The target is ClpS from Shinella, the adapter protein of the ATP-dependent Clp protease. The site is a patch of helices and neighbouring loops that mixes hydrophobic and charged side chains, and the binder is a nanobody of 121 residues.

Target sequence: MSNGDTTLTPKTVTEPKLERPKLYKVILVNDDYTPREFVTLVLKAVFRMAEETSYRVMMTAHKLGTAVVVVCARDIAETKAKEATDLAKEAGFPLLFQTEPEE

Starting nanobody: QVQLVESGGGLVQPGGSLRLSCAASGRYFELAAINWVRQPPGKGLEWVSGILVPNGETTYADSVEGRFTIIRDNDKKMVYLQMTSLKTEDTAVYYCAKGVGKGRPSGLSYEGQGTQVTVSS

Predicted structure:
């Protein structure tokens, strides 16, 4: 979603213009208790990241406090953030994923 | 999320062995925390053992340590409880449950009907 729409389709005056959905970031929030390996597993399983990307995102959050995981439609972002946060809670870790609008 | 079903209970003699199975279905088994909890006849729930599937870390109640082994099989999405040197006091309905209860049965999520283990002469 976040990386899809850059140009107008060819003009056909009879087709309704698709609305662009408002986009939201999913934000990984660093903490000092969740193992790095668990963070990368969540990124791979919930957000379908490749191994190398999941490591870079995890390390960004470690170094900077937060990292953007994905930018997508609001419903998807909120569902995935909650899903990932709930998986961590169930495993006993405080790992947090949040959402915020993309500017 | 993962859904869990127990099986493998039965009647065994003291000193015997039995392996319980916890079959997982659904998504995210690789991220789960899975536990065995038992309910002896006429008593409350007692936490037995737990495993963090992500890294394989295991924990045991004092009463079973050295006799029971919790095992994961990621390929089959299974968690087992290998029980040996069984005693009559191990008689219980055994449940597998999701979550981290820190050695306590409260706070865990239970979905199955349990599997009966009876240790009797």
């Amino acid at each position: 979603m976040s990386n899809g729409d850059t140009t107008l389709t060819p003009k056909t005056v009879t087709e309704p213009k698709l609305e662009r959905p408002k986009l939201y970031k999913v934000i990984l929030v660093n903490d000092d208790y969740t193992p790095r390996e668990f963070v990368t597993l969540v990124l791979k399983a919930v957000f379908r990241m490749a191994e190398e990307t999941s490591y870079r995102v995890m390390m960004t959050a470690h170094k900077l406090g937060t990292a953007v995981v994905v930018v997508c439609a609001r419903d998807i972002a909120e569902t995935k953030a909650k899903e990932a946060t709930d998986l961590a809670k169930e495993a006993g870790f405080p790992l947090l994923f949040q959402t915020e609008p993309e500017e | 999320q993962v859904q869990l079903v127990e099986s493998g209970g039965g009647l065994v003699q003291p000193g015997g062995s039995l392996r319980l199975s916890c079959a997982a279905s659904g998504r995210y088994f690789e991220l789960a925390a899975i536990n065995w909890v038992r309910q002896p006849p006429g008593k409350g729930l007692e936490w037995v053992s737990g495993i963090l599937v992500p890294n394989g870390e295991t924990t045991y109640a004092d009463s079973v340590e050295g006799r029971f082994t919790i095992i994961r099989d990621n390929d089959k999405k299974m968690v087992y409880l290998q029980m040996t040197s069984l005693k009559t006091e191990d008689t219980a309905v055994y449940y597998c449950a999701k979550g981290v209860g820190k050695g306590r049965p409260s706070g865990l999520s239970y979905e199955g009907q349990g599997t009966q283990v009876t240790v009797s002469s």

At the start, binder Y28 and L31 lie against hydrophobic residues of the target's helices, with L31 on F38, L41 and V42. Binder Q1 touches target L87, binder P54 touches target F38, and binder R27 and V100 meet target E83 and E90, respectively. Numbering is sequential along each chain and follows no antibody scheme.

Each variant is compared with the parent, meaning the best design so far. All structures and outcomes here are computed from models of the interface, and none is measured.

What is the net effect on binding when the parent is altered to give the R27K variant?

Result: No net effect is predicted. Binder R27 forms a salt bridge with target E83 while sitting near the like charge of target K80. Lysine stays near K80 and loses the bridge, which suggests that this pairing contributes little. The parent keeps R27.

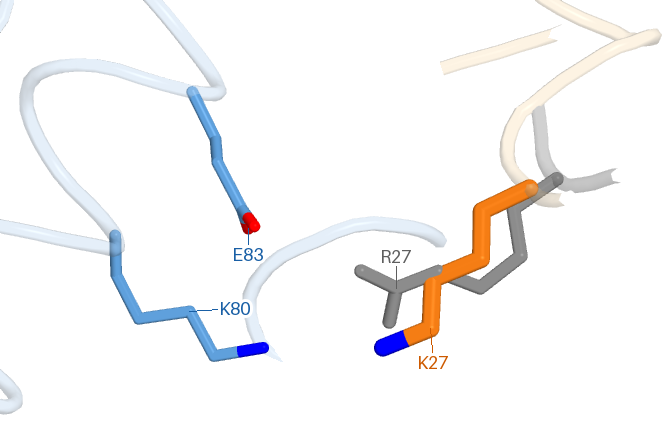
R27K beside target K80 and E83, with the old side chain gray, the new one orange and target residues blue. In every panel, a dashed line is a polar contact in that particular model; a bond that most other predictions lack is treated as absent in the text.

What is the expected binding outcome of Y28V?

Result: Probably much diminished binding. Binder Y28 rests against target A45, V46 and L87 and hydrogen-bonds to E83, whereas the valine variant has no reliably modelled position on the target. Valine is presumably too short to cover this patch, and it has no hydroxyl to offer. Y28 stays.

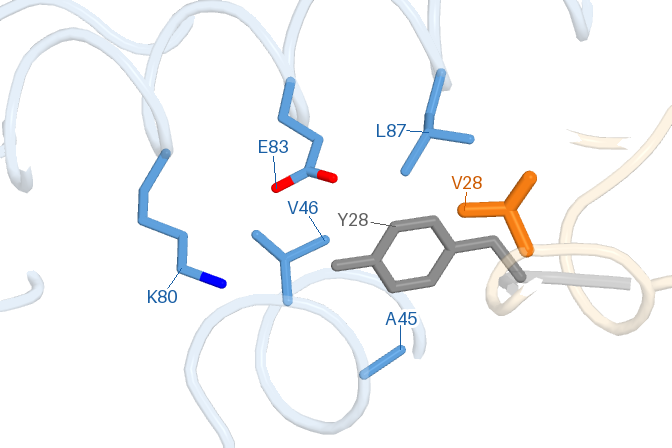
Y28V laid onto the parent's pose, with target A45, V46, K80, E83 and L87.

Does the G99A variant retain, exceed or fall short of the parent's binding?

Result: It is predicted to fall far short. Binder G99 only grazes target E90, yet adding a methyl group leaves the binding pose uncertain. So slight a contact cannot explain the loss; the loop may need a backbone shape that glycine adopts more easily. G99 stays.

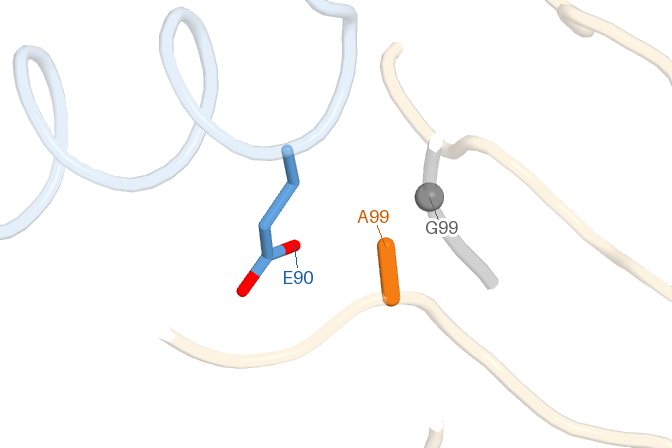
G99A beside target E90.

Suppose K98H is introduced into the binder. What happens to its binding?

Result: It is expected to weaken greatly. Binder K98 makes only marginal contact with target E90, but with histidine the nanobody cannot be placed with confidence. Lysine may support the binder's own loop, though the contacts do not show this. The change is dropped.

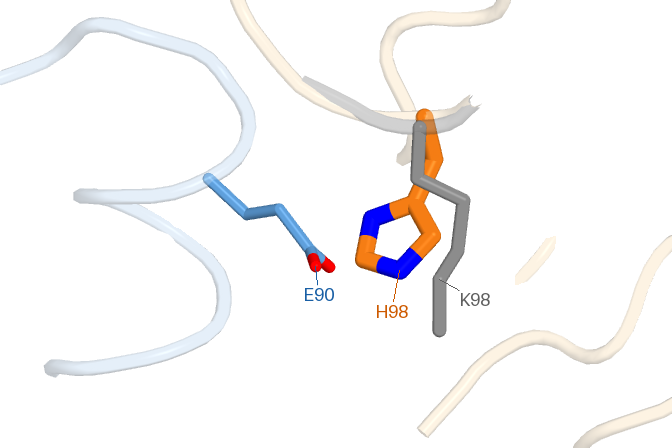
K98H laid onto the parent's pose, with target E90.

What is the net effect on binding of V100P?

Result: A large predicted gain, and this variant becomes the parent. Binder V100 touches target A91 and G92 and shares a backbone hydrogen bond with E90. Proline gives up that bond and sits against E90 and G92, while binder L52 gains contact with target F93. Its ring restricts the backbone, which may hold the loop in a shape that suits this end of the target helix.

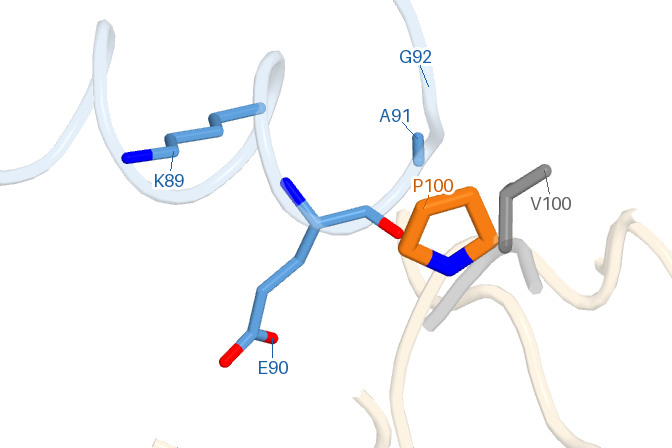
V100P with target K89, E90, A91 and G92.

What is the expected binding outcome of R27N together with K98N?

Result: Probably much diminished binding, so neither is kept. In the parent, binder R27 pairs with target E83 and binder K98 brushes target E90; the variant has no dependable pose. The earlier K98H result casts suspicion on position 98, but the two changes cannot be separated here.

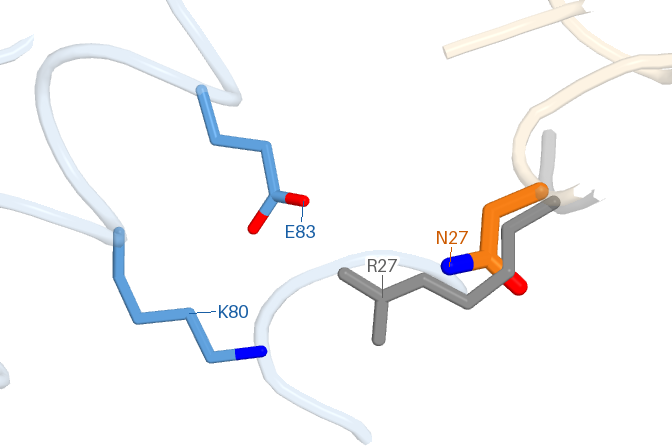
R27N from the double variant, laid onto the parent's pose, with target K80 and E83.

Does the K102R variant retain, exceed or fall short of the parent's binding?

Result: It retains about the same predicted binding. Binder K102 has no steady partner on the target, while arginine hydrogen-bonds to the backbone of target G92. An added bond need not pay, perhaps because it replaces bonds to water. The parent is unchanged.

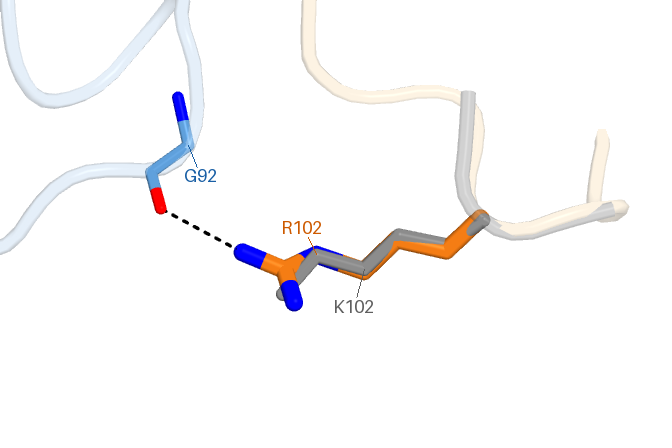
K102R beside target G92.

Suppose G101P and K102R are introduced together. What happens to binding?

Result: It is predicted to improve, and both changes are carried forward. Binder R102 again bonds to the backbone of target G92, position 101 has no steady target contact before or after, and binder L52 leaves target F93. Since K102R alone is neutral, G101P appears to make the difference, by itself or with the arginine. The contacts do not explain how.

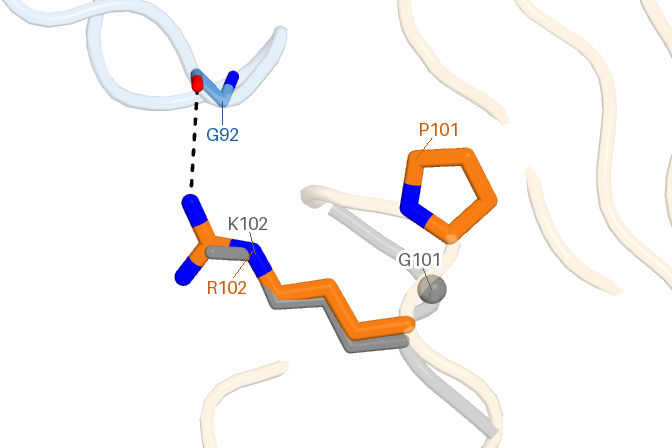
G101P and K102R with target G92.

What is the net effect on binding when the parent takes G99Y?

Result: A large predicted loss. Where binder G99 lightly touches target E90, tyrosine leaves no trustworthy pose. Both a small and a large side chain fare badly here, which fits a need for glycine's backbone freedom. The parent stands.

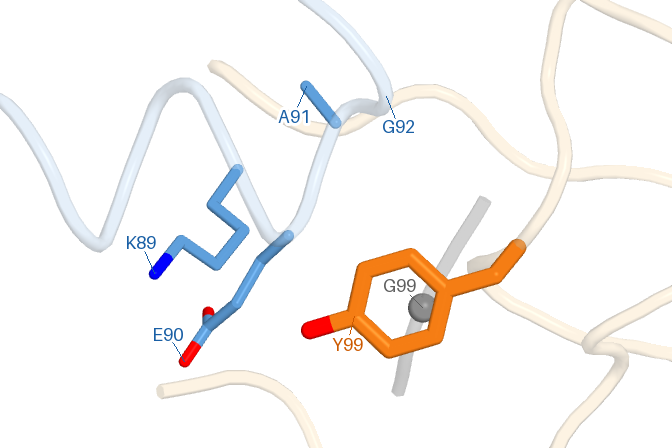
G99Y with target K89, E90, A91 and G92.

What is the expected binding outcome of K98S?

Result: Probably much diminished binding, so K98 stays. Serine loses the faint contact that binder K98 has with target E90. That seems too little to account for the drop, and again suggests a role for lysine within the nanobody.

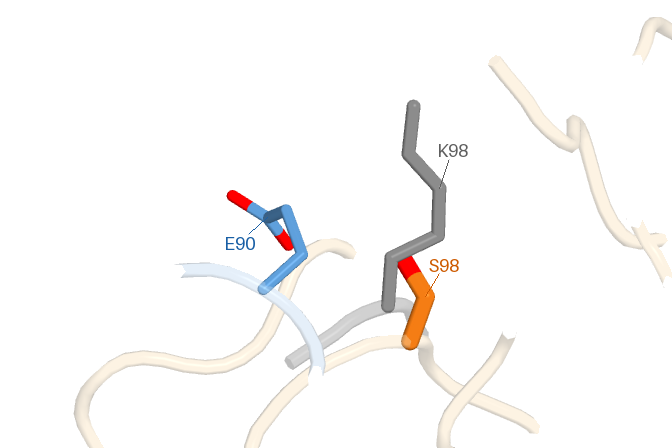
K98S beside target E90.

Does the variant with P100N and R102P retain, exceed or fall short of the parent's binding?

Result: Its modelled binding falls far short, and it is set aside. Binder N100 trades proline's packing on target E90, A91 and G92 for a backbone hydrogen bond with E90, and binder P102 loses arginine's bond to G92. Either change could be responsible, and regaining the E90 bond does not compensate.

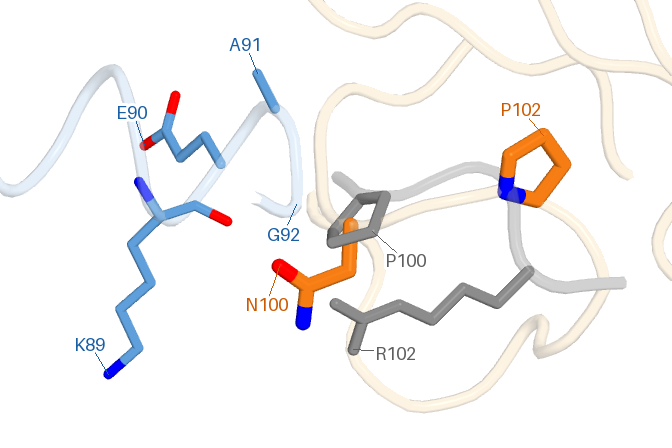
P100N and R102P with target K89, E90, A91 and G92.

Suppose G99N and P100R are introduced. What happens to binding?

Result: It is expected to weaken greatly, and the parent stands. Binder N99 now lies against target E90 and hydrogen-bonds to its backbone. However, binder R100 only skims E90 where proline covered E90 through G92, and binder R102 loses its bond to G92. Replacing glycine and proline together plausibly reshapes the loop.

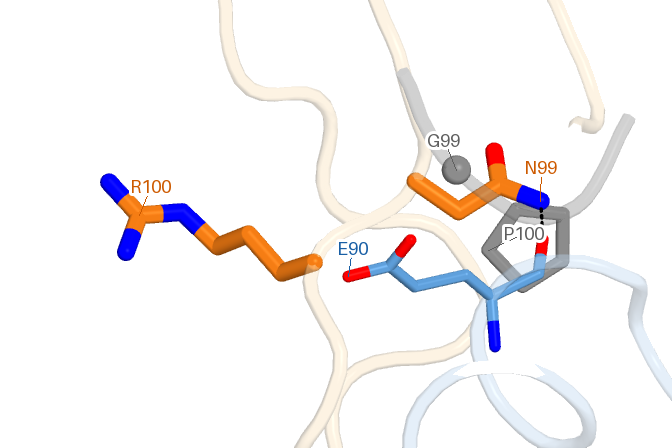
G99N and P100R beside target E90, with the parent laid onto the variant's pose.

What is the net effect on binding of P54F?

Result: A predicted net gain, making this the new parent. Binder P54 touches only target F38, whereas phenylalanine reaches P35, E37, F38 and F93. Binder A33 also meets target A91, although binder R102 loses its bond to target G92. A broad aromatic ring probably suits this largely nonpolar surface better than compact proline.

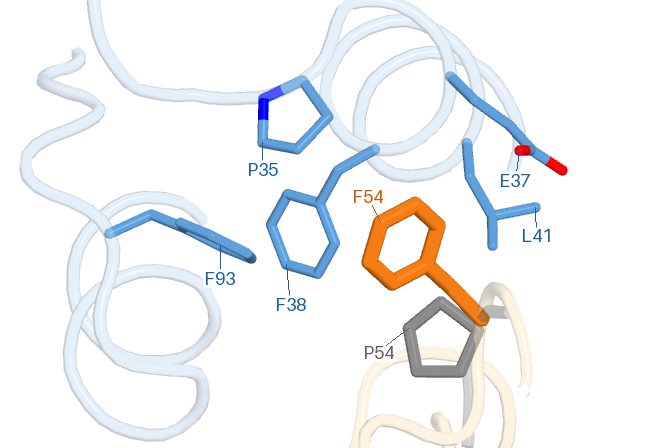
P54F with target P35, E37, F38, L41 and F93.

What is the expected binding outcome of V53I?

Result: Probably unchanged binding. Although it neighbours binder F54, position 53 makes no lasting target contact as valine or isoleucine, so the extra carbon seems to have nothing to engage. V53 stays.

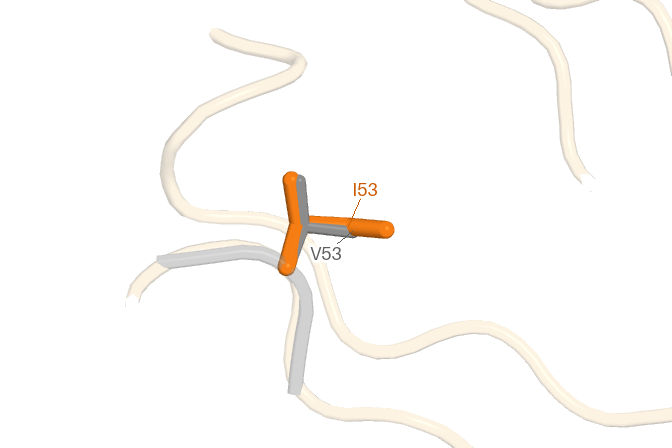
V53I, with no target residue close enough to be drawn.

Does the variant with F54P and P100V retain, exceed or fall short of the parent's binding?

Result: It is predicted to fall far short. Binder position 54 shrinks back to touching target F38 alone, binder V100 keeps target A91 and G92 but not E90, and binder A33 leaves A91. Each change reverses one that is favorable by itself, so both probably contribute. Neither is kept.

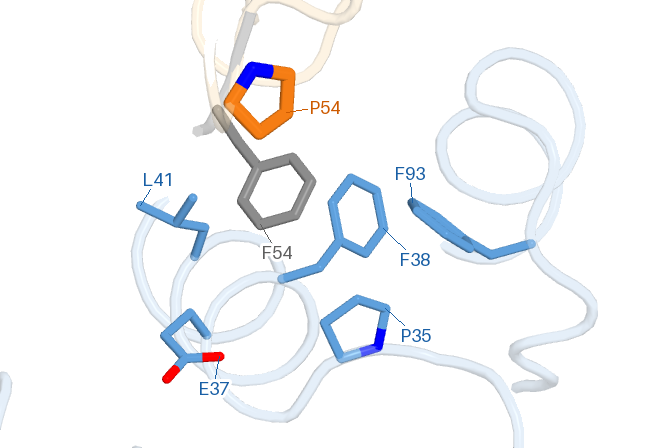
F54P with target P35, E37, F38, L41 and F93.

Suppose P101S and R104N are introduced. What happens to binding?

Result: Little change is predicted, and the parent stands. Serine loses the slight contact of binder P101 with target A91, and binder P100 also leaves A91. Binder position 104 has no steady target contact either way. In this setting, proline at 101 appears dispensable despite its part in an earlier gain.

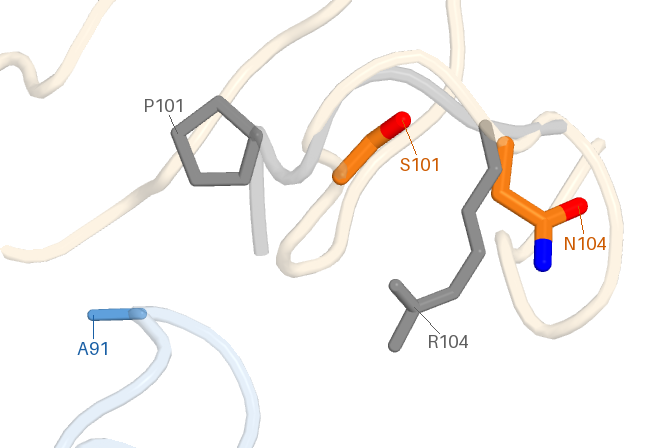
P101S and R104N with target A91.

What is the net effect on binding of F54I together with P100V?

Result: A large predicted loss, so neither is kept. Binder I54 holds target E37 and F38 and adds L41, but misses P35 and F93. Binder V100 gives up target E90, while binder L52 picks up F93. Isoleucine's own effect is unclear, because the favorable proline at 100 goes at the same time.

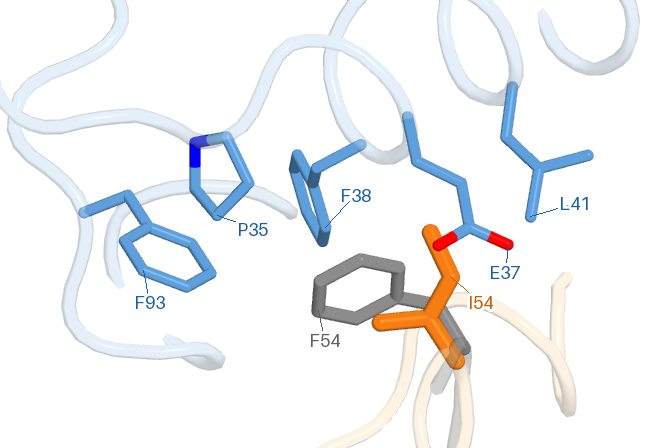
F54I with target P35, E37, F38, L41 and F93.

What is the expected binding outcome of V53I together with R104N?

Result: Probably unchanged binding, and the parent stays. Neither position holds a target contact before or after. Elsewhere, binder L52 gains target A91 and F93, binder R102 regains its bond to target G92, and binder P100 loses A91. These shifts bring no clear computed benefit.

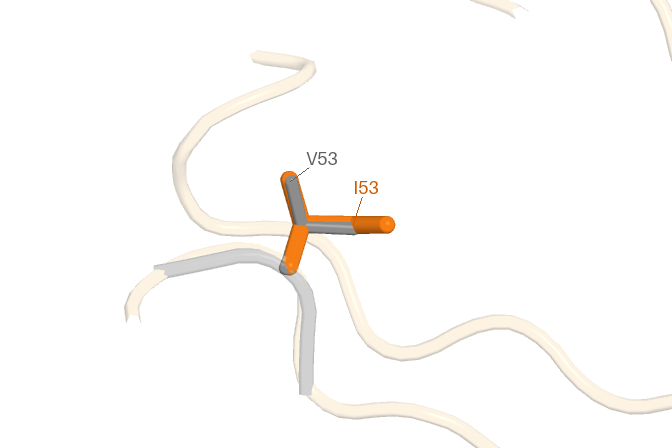
V53I from the double variant, with no target residue near enough to be drawn.

The best design overall carries P54F, V100P, G101P and K102R. Its predicted binding is far better than that of the start, and its interface is modelled with confidence.

Final nanobody: QVQLVESGGGLVQPGGSLRLSCAASGRYFELAAINWVRQPPGKGLEWVSGILVFNGETTYADSVEGRFTIIRDNDKKMVYLQMTSLKTEDTAVYYCAKGPPRGRPSGLSYEGQGTQVTVSS

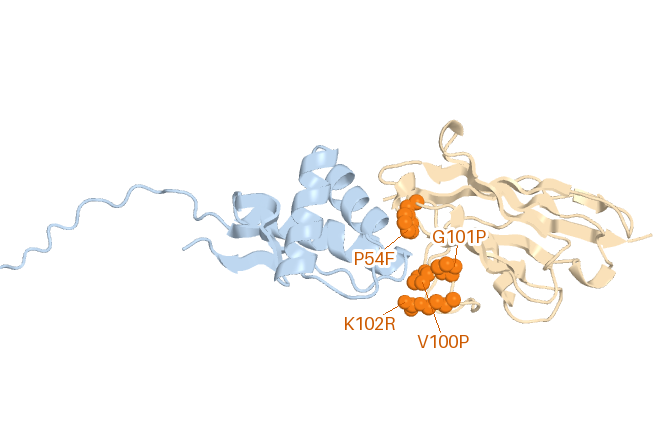
The final complex, with the target pale blue, the binder pale orange and side chains that differ from the start as orange spheres.

What, then, does this target want from a binder? The predictions favor hydrophobic cover for its helices. Tyrosine at binder position 28 spans target A45, V46 and L87 while bonding to E83, and phenylalanine at 54 covers target P35, E37, F38 and F93. Binder Q1, E30, L31 and A33 also touch the target, though no variant tests them.

Against target E90, A91 and G92, the predictions favor proline at binder position 100, preceded by lysine at 98 and glycine at 99. Those two hardly touch the target, yet every variant that replaces either fares far worse. There is more latitude elsewhere in the binder, with lysine or arginine tolerated at 27 and 102, isoleucine at 53, and serine at 101 alongside asparagine at 104.

The predictions argue against shrinking the binder's aromatic side chains at 28 and 54, disturbing positions 98 to 100, or giving up proline's packing for a hydrogen bond.